The target is a PPC domain-containing protein from an unclassified Spiroplasma.

Target sequence: MELREKGLDLIVYLNTGEEISKIINKIVREYKIIDAKVTGYGWLSFLEYGVLIENDPIFSQKNHLIELVTVGSLIGLVEEHEMKLMVSAATKKGQHIGEFINGTVVNEFSLTISIIKNDI

Starting design, an 89-residue minibinder: NSNITEYYLDMSVEEFRRVADKAQEAYDNGDADEENKDLFTEENVQLLKDILEKAEEVDKKGERPIAVTDLSEDQFKAVVKMVRALKNQ

This is the structural model for those sequences.
């Protein structure tokens, strides 16, 4: 990966074979990020995402895509050191939207991690 | 390229075991609640027991969530209804 700092924004370029959740967690640890906004887009060879099926009890559907995936939007937050992201993606078979769990980069993927400062 | 779909129930093995035990009790007692009159059958109670056995095989720590596999749509609906009815008892 390549990382560039621009004020409170961390601009991250991921390479083929890198795992998005591992990279985000690494950056959160190294930069001691408590809270941040996360956005991203790019291409994956693997996407794991979840869909809430029932809210009482909580049942979740988890989907694994093992194919070329185009990510139009990865968006969400890091809160209390923990990421919660949503993904909107497409494959040749259709659209895939849900809670982002992980993805393996193919070609390229761009992330912006915007640190939220709330203390003085 | 193949999509894999899995279902997860946000409960621990111990919490789910209590639900399965209460479902067995409801079957044994002949629950007459009109909303649940056909819910706690021998077959449906066995669904919960099969899920519990599988969860114990896969995750010996018994942590949440529990993987739930190999259910038809009707079986899934029955499991949801039983858990909803019993989880807070």
């Amino acid at each position: 990966m390549e990382l560039r700092e621009k004020g409170l924004d961390l601009i991250v370029y991921l390479n083929t074979g890198e795992e998005i959740s591992k990279i985000i967690n690494k950056i959160v640890r190294e930069y001691k990020i408590i809270d941040a906004k996360v956005t991203g887009y790019g291409w994956l060879s693997f996407l794991e995402y979840g869909v809430l099926i029932e809210n009482d009890p909580i049942f979740s559907q988890k989907n694994h895509l093992i194919e070329l995936v185009t990510v139009g939007s990865l968006i969400g937050l890091v809160e209390e050191h923990e990421m919660k992201l949503m993904v909107s993606a497409a494959t040749k078979k259709g659209q895939h939207i849900g809670e982002f769990i992980n993805g393996t980069v193919v070609n390229e993927f761009s992330l912006t991690i915007s640190i939220i400062k709330n203390d003085i | 390229n193949s999509n894999i779909t899995e279902y997860y129930l946000d409960m621990s093995v111990e919490e789910f075991r209590r639900v399965a035990d209460k479902a067995q009790e409801a079957y044994d007692n002949g629950d007459a609640d009109e909303e649940n009159k056909d819910l706690f059958t021998e077959e449906n109670v066995q669904l919960l027991k099969d899920i519990l056995e599988k969860a114990e095989e896969v995750d010996k720590k018994g942590e949440r969530p529990i993987a739930v596999t190999d259910l038809s749509e009707d079986q899934f609906k029955a499991v949801v209804k039983m858990v909803r009815a019993l989880k807070n008892q």

All structures and binding effects described here come from computation, not measurement.

The binder lays its first strand alongside a target strand. Its Ile4, Glu6, Tyr8 and Asp10 form backbone hydrogen bonds with target His64, Lys62, Ser60 and Ile58, respectively. Binder Leu9, Val68 and residues of the third helix gather around target Pro57 and Phe59. From that helix, Arg84 and Lys87 form salt bridges with target Glu54 and Asp56. This design is the first running best, and each round mutates the running best and is compared with it.

## Round 1: Ser2Leu

Ser2, in the binder's N-terminal loop, only grazes target His64 and Ile66. With leucine there, predicted binding is essentially unchanged. Leu2 brushes the same residues just as lightly, so the position probably lies too far out to bury a hydrophobic side chain. The mutation is not kept.

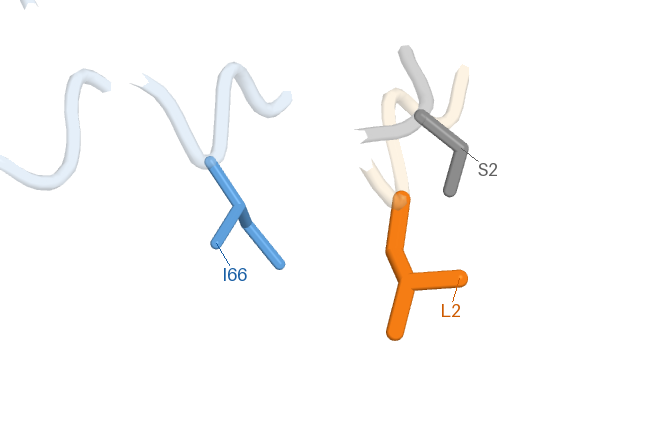
Ser2Leu beside target Ile66, with the old side chain in gray, the new one in orange and target residues in blue. Dashes in these pictures mark polar contacts in a single prediction; some don't hold up in repeat predictions, and the text doesn't count them.

## Round 2: Leu9Asp

Leu9, on the binder's first strand, rests against target Pro57 and Phe59. Replacing it with aspartate is predicted to impair binding severely. The variant has no reliable placement on the target. A likely reason is that a carboxylate is costly to bury against these nonpolar rings. Leu9 stays.

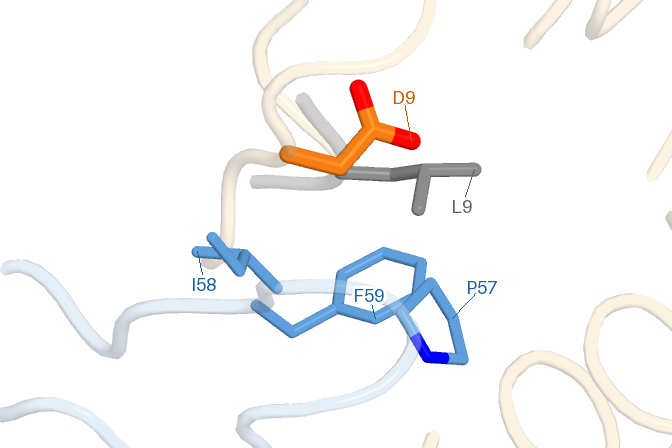
Leu9Asp with target Pro57, Ile58 and Phe59.

## Round 3: Leu9Trp and Asp10Pro

Leu9 becomes tryptophan, and Asp10, the loop residue that touches target Ile58 and pairs with its backbone, becomes proline. Predicted affinity decreases sharply, and no convincing complex emerges. Tryptophan may crowd the space by target Pro57 and Phe59, while proline lacks the amide hydrogen used in backbone pairing. Either could be responsible, and both are dropped.

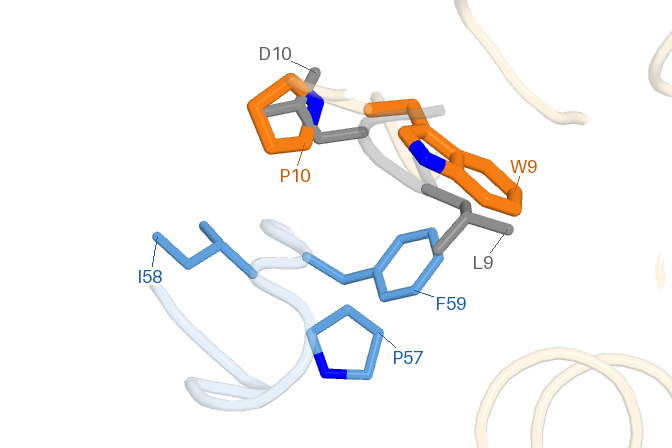
Leu9Trp and Asp10Pro with target Pro57, Ile58 and Phe59.

## Round 4: Val83Gln and Arg84Glu

On the binder's third helix, Val83 touches target Pro57, while Arg84 forms a salt bridge with Glu54 and a hydrogen bond to the Asp56 backbone. Changing them to glutamine and glutamate is expected to reduce affinity greatly. The binder's position becomes uncertain. Glu84 would face an acidic patch with a like charge, and Gln83 would make a nonpolar contact polar, but their effects cannot be separated. Neither is kept.

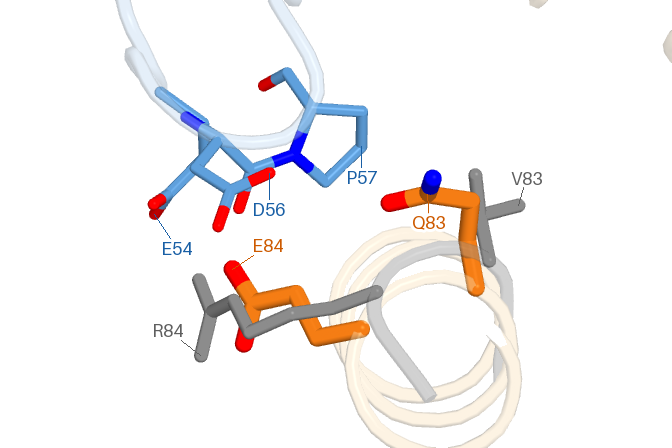
Val83Gln and Arg84Glu, laid onto the earlier design's pose, with target Glu54, Asp56 and Pro57.

## Round 5: Leu9Ile

Binder Leu9, lying against target Pro57 and Phe59, becomes its isomer isoleucine. The swap is predicted to be harmless. Ile9 holds Phe59 but leaves Pro57, which binder Met11 now touches. Other contacts shift too, with binder Val83 reaching Phe59 as Val68 loses it. A nonpolar side chain of similar size appears sufficient, though without a gain the running best retains leucine.

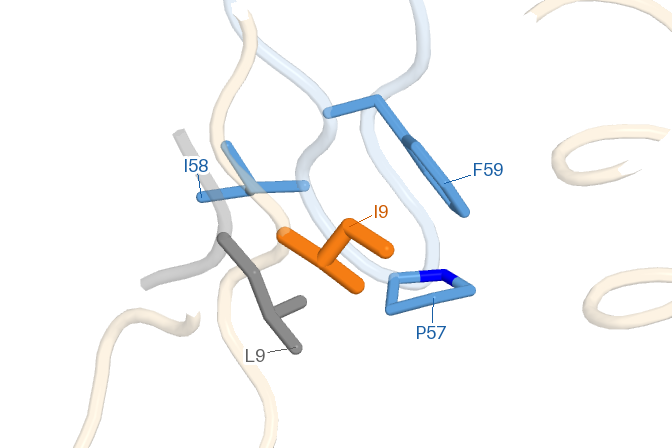
Leu9Ile with target Pro57, Ile58 and Phe59.

## Round 6: Thr5Tyr

Thr5, on the binder's first strand, sits against target Gln61 and hydrogen-bonds to Asn63. Tyrosine in its place is predicted to be very harmful, leaving no dependable bound arrangement. The large ring may not fit where threonine does, and its distant hydroxyl is unlikely to reproduce the bond to Asn63. Thr5 stays.

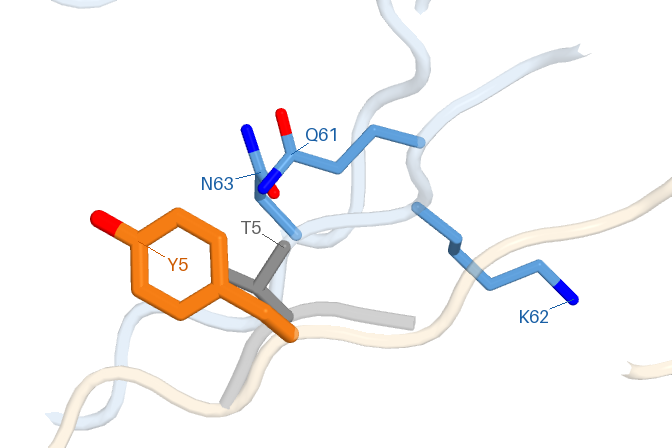
Thr5Tyr with target Gln61, Lys62 and Asn63.

## Round 7: Asn1Trp

The binder's first residue, Asn1, touches target Glu67. When it becomes tryptophan, predicted affinity stays about level. Trp1 finds no lasting partner on the target, which suggests that this chain end is mobile and the original contact contributes little. The running best is unchanged.

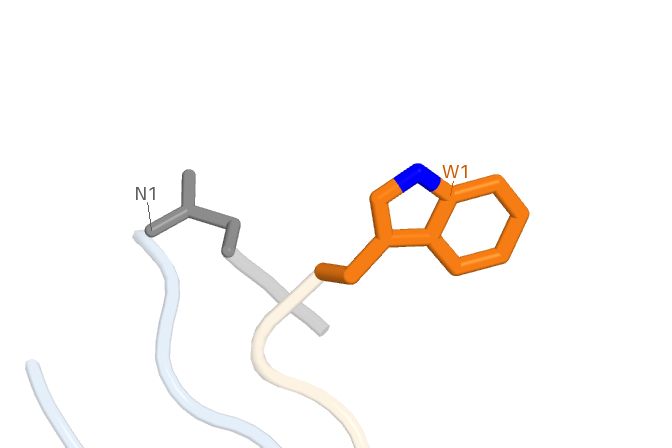
Asn1Trp, with the old binder laid onto the new pose and no target residue close enough to draw.

## Round 8: Glu6Leu

Binder Glu6 pairs with target Lys62 through the strand backbone. Leucine here is expected to leave affinity much as it is. The hydrogen bonding persists, as it can with most side chains, and Leu6 adds no packing of its own. It is not carried forward.

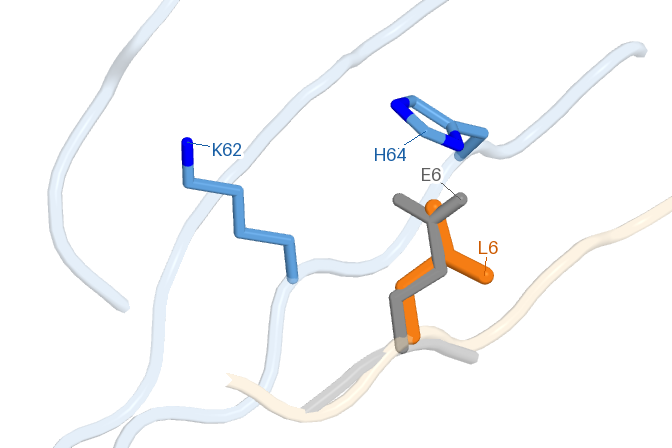
Glu6Leu with target Lys62 and His64.

## Round 9: Ile4Tyr

Ile4, early in the binder's first strand, leans on target His64 and pairs with its backbone. Tyrosine at this position is predicted to improve binding. Tyr4 preserves both interactions and gains further hydrogen bonding to His64 involving the backbone, while binder Glu6 now touches His64 as well. The aromatic ring may cover the histidine better and steady this end of the strand. The variant becomes the running best.

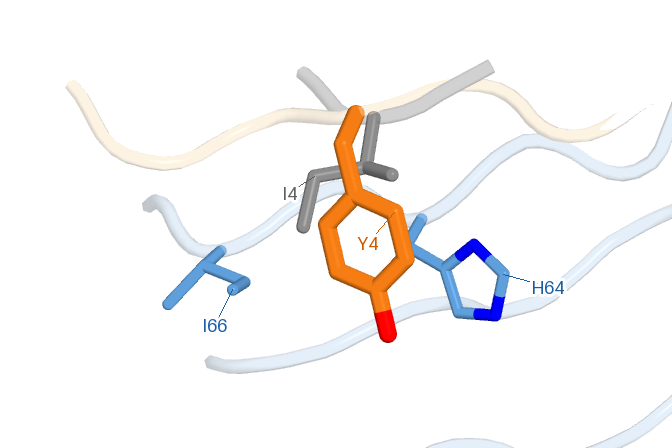
Ile4Tyr with target His64 and Ile66.

## Round 10: Tyr8Glu and Glu53Lys

Binder Tyr8 pairs with the backbone of target Ser60 and lies along Lys62, while binder Glu53, on the second helix, has no persistent target contact. With glutamate at 8 and lysine at 53, predicted binding is about the same. Glu8 retains the tyrosine's contacts and adds a salt bridge with Lys62, and Lys53 stays clear of the target. The new charge pair may only offset the loss of the ring. Neither mutation is adopted.

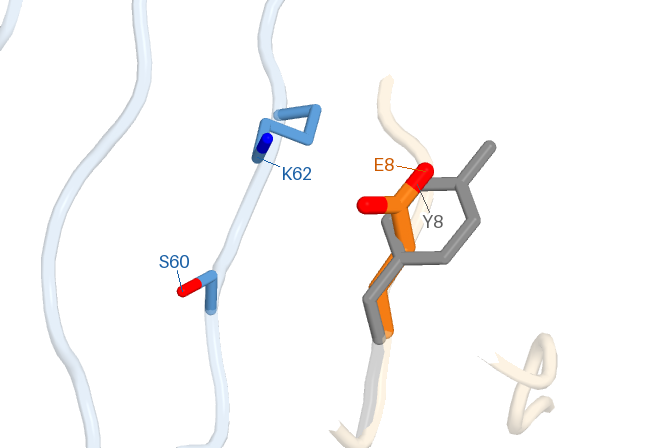
Tyr8Glu with target Ser60 and Lys62.

## Round 11: Asp10Ile and Ser72Thr

Binder Asp10, which touches target Ile58 and bonds to its backbone, becomes isoleucine. Ser72, a binder loop residue with no regular target partner, becomes threonine. Together they are predicted to impair binding. Ile10 keeps both interactions with Ile58 and Thr72 gains none, so the contacts do not explain the decline or assign it to either mutation. Both are discarded.

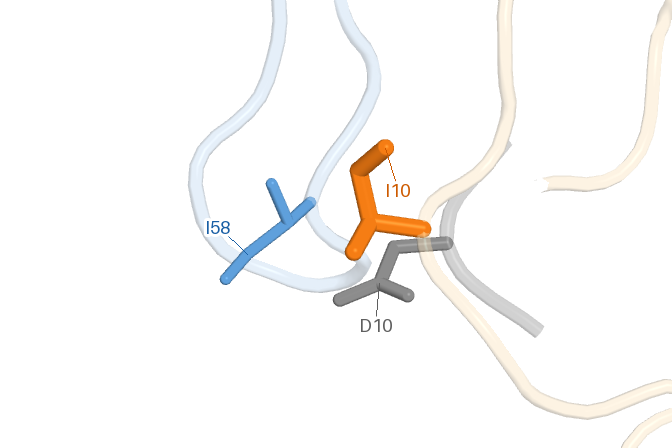
Asp10Ile with target Ile58.

## Round 12: Tyr8Glu

Binder Tyr8, next to target Ser60 and Lys62, now becomes glutamate on its own. Predicted affinity holds steady. Glu8 again keeps the pairing and packing and forms the salt bridge with Lys62, which may be worth little because water competes for exposed charges. The match with round 10 suggests that Glu53Lys is also neutral. Tyr8 remains.

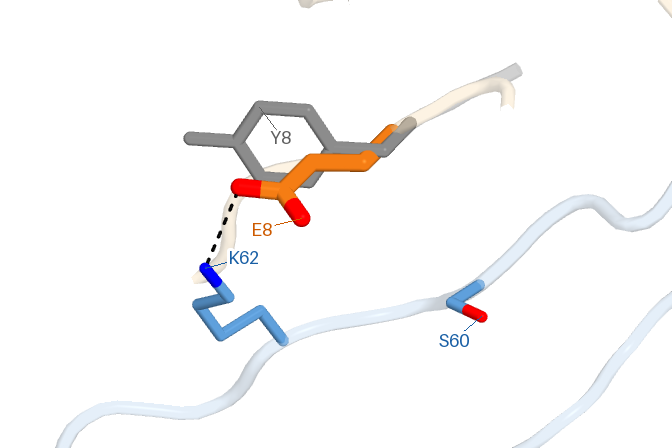
Tyr8Glu with target Ser60 and Lys62.

## Round 13: Phe76Arg and Ala85Ile

Both mutations lie on the binder's third helix, where Phe76 contacts target Ile53, Glu54 and Phe59, and Ala85 makes no sustained contact. The pair is expected to enhance affinity greatly. Arg76 touches only Phe59, and Ile85 does not engage the target. Binder Val80 gains contact with target Pro57, while binder Tyr7 loses its hydrogen bond to Gln61.

These contacts do not readily explain so large a change. Arginine may suit an aromatic ring near acidic residues, or isoleucine may help the binder's own packing, but neither is tested alone. Both join Tyr4 in the new running best.

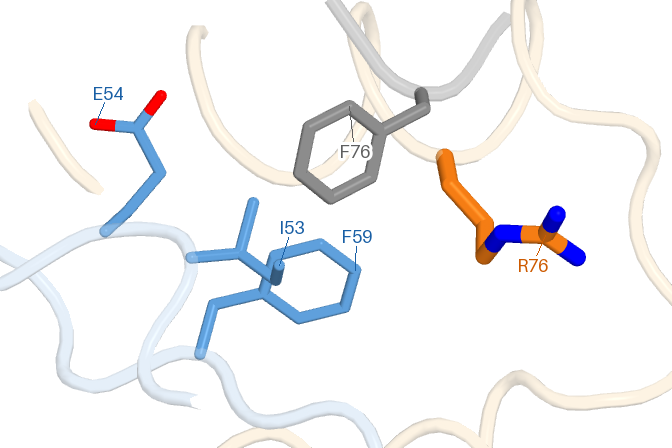
Phe76Arg with target Ile53, Glu54 and Phe59.

## Round 14: Tyr8Asn and Leu9Ala

Two neighbors on the binder's strand shrink: Tyr8, which lies along target Lys62 and pairs with Ser60, and Leu9, which meets Pro57 and Phe59. Predicted binding is greatly reduced. Asn8 keeps the backbone pairing but loses Lys62, and Ala9 touches only Phe59. Binder Tyr7 and Arg76 lose Phe59, although Val79 gains it. The shorter side chains probably leave the interface underpacked, with the share of each unknown. The pair is rejected.

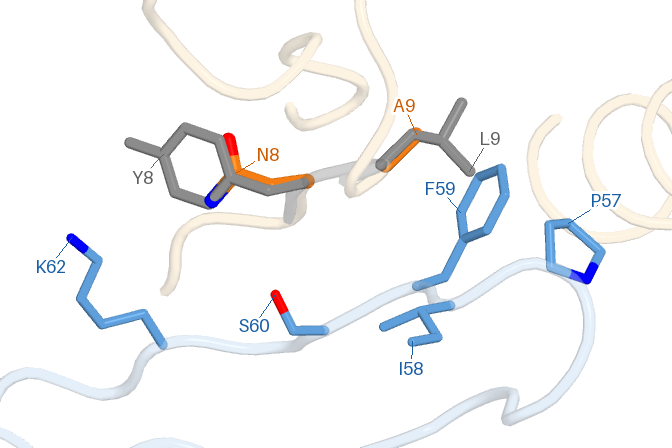
Tyr8Asn and Leu9Ala with target Pro57, Ile58, Phe59, Ser60 and Lys62.

## Round 15: Asn1Asp

In the running best, binder Asn1 only skims target Ile66. Aspartate there is predicted to be harmless. Asp1 comes fleetingly near target Ile66 and Lys93 without forming a salt bridge, again consistent with a loose terminus. Asn1 is retained.

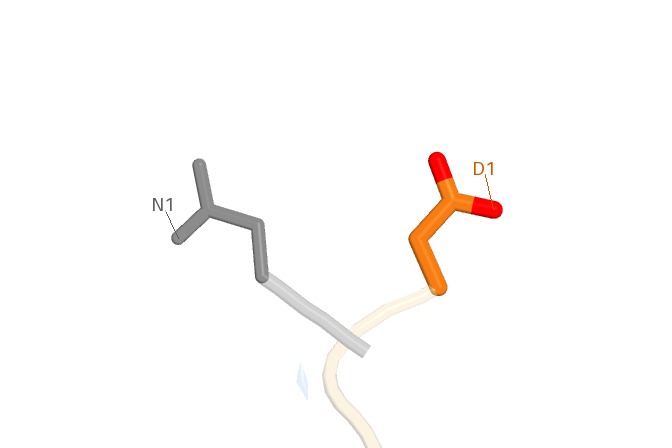
Asn1Asp, with the old binder laid onto the new pose and no target residue near enough to show.

## Round 16: Asn3Ala and Tyr7Ser

Asn3, in the binder's opening loop, touches target Leu65 and hydrogen-bonds to Glu67 and the Ile66 backbone. Tyr7, on the strand, covers target Phe59 and Gln61. With alanine and serine in their places, predicted affinity decreases. Ala3 loses those hydrogen bonds and only brushes His64 and Leu65, while Ser7 keeps Phe59 but not Gln61. Binder Ser2 now pairs with the Ile66 backbone and Arg76 forms a salt bridge with Glu54, apparently too little to compensate. Either truncation could be the cause, and neither is kept.

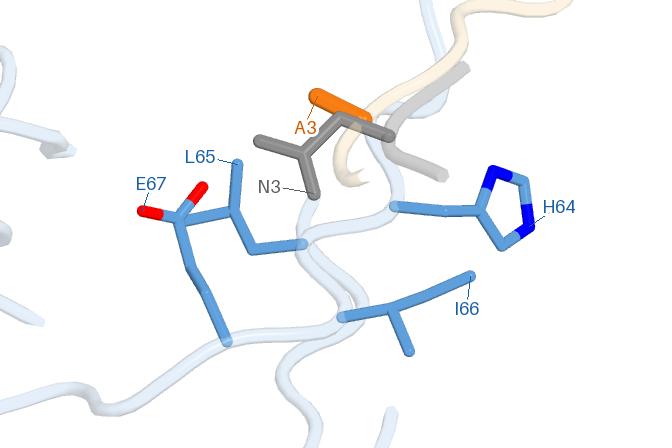
Asn3Ala with target His64, Leu65, Ile66 and Glu67.

## Round 17: Asn88Tyr

Asn88, at the end of the binder's third helix, has no stable contact with the target. With tyrosine there, predicted binding is effectively unchanged. Tyr88 rests on target Asp56 and hydrogen-bonds to it. That may add little at an exposed edge where binder Arg84 and Lys87 already engage the aspartate. The running best keeps Asn88.

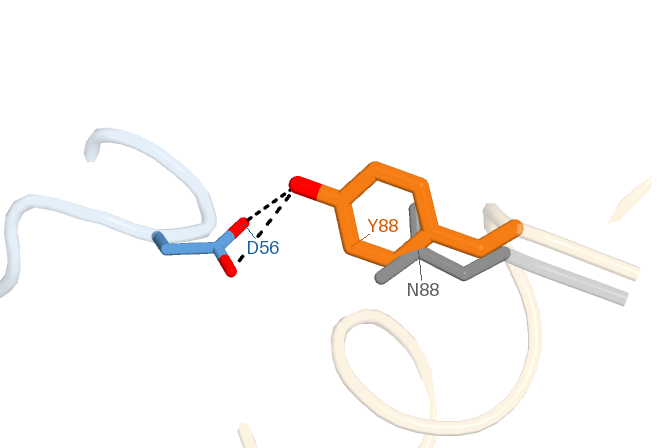
Asn88Tyr with target Asp56.

## Round 18: Tyr7Phe

Binder Tyr7 lies against target Phe59 and Gln61, and phenylalanine removes just its hydroxyl. The mutation is expected to make little difference to affinity. Phe7 maintains both contacts, so the ring seems to supply what this position contributes. It does not displace the running best.

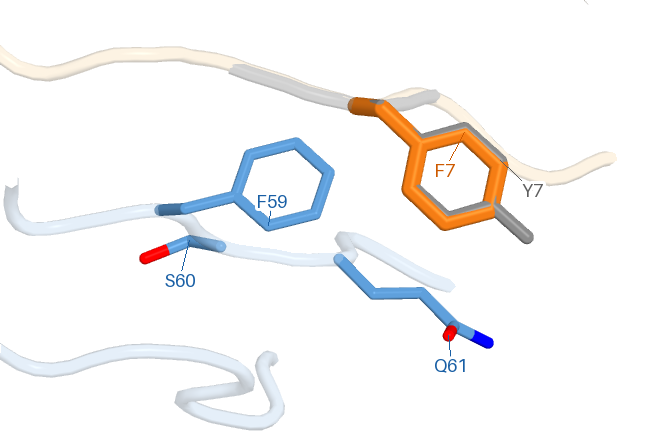
Tyr7Phe with target Phe59, Ser60 and Gln61.

## The best design and what the target favors

The overall best is the round 13 design, carrying Ile4Tyr, Phe76Arg and Ala85Ile. It is predicted to bind much better than the start, and its interface is modelled with confidence.

Final sequence: NSNYTEYYLDMSVEEFRRVADKAQEAYDNGDADEENKDLFTEENVQLLKDILEKAEEVDKKGERPIAVTDLSEDQRKAVVKMVRILKNQ

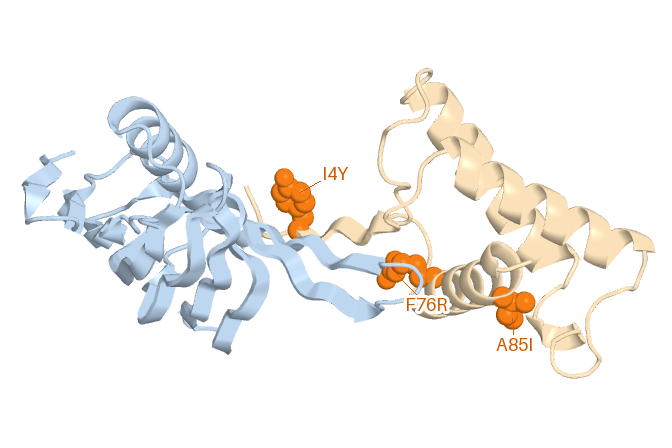
The whole final complex, with the target in pale blue, the binder in pale orange and the side chains that differ from the start as orange spheres.

The predictions favor a binder strand whose positions 4, 6, 8 and 10 pair with the target backbone from His64 to Ile58. Along it, they favor tyrosine at 4 against target His64 and Ile66, and a small polar threonine at 5 by Gln61 and Asn63. Position 7 takes either tyrosine or phenylalanine, and position 8 either tyrosine or glutamate, both long enough to reach target Lys62. Asn3 and Asp10 are best retained, though each is changed only within a pair.

Target Pro57 and Phe59 appear to want a medium-sized aliphatic residue at binder position 9, surrounded by Val68, Val80 and Val83. In the favored design, binder Arg84 and Lys87 meet the acidic Glu54 and Asp56, and Arg76 lies against Phe59, its predicted benefit inseparable from that of Ile85.

The predictions argue against aspartate at 9 and a bulky ring at 5. On the evidence of paired mutations, they also discourage tryptophan with proline at 9 and 10, glutamine with glutamate at 83 and 84, and shortening the side chains at 8 and 9 or at 3 and 7. The substitutions tried at 1, 2, 6 and 88 bring no predicted gain, and an added salt bridge or hydrogen bond need not raise predicted affinity.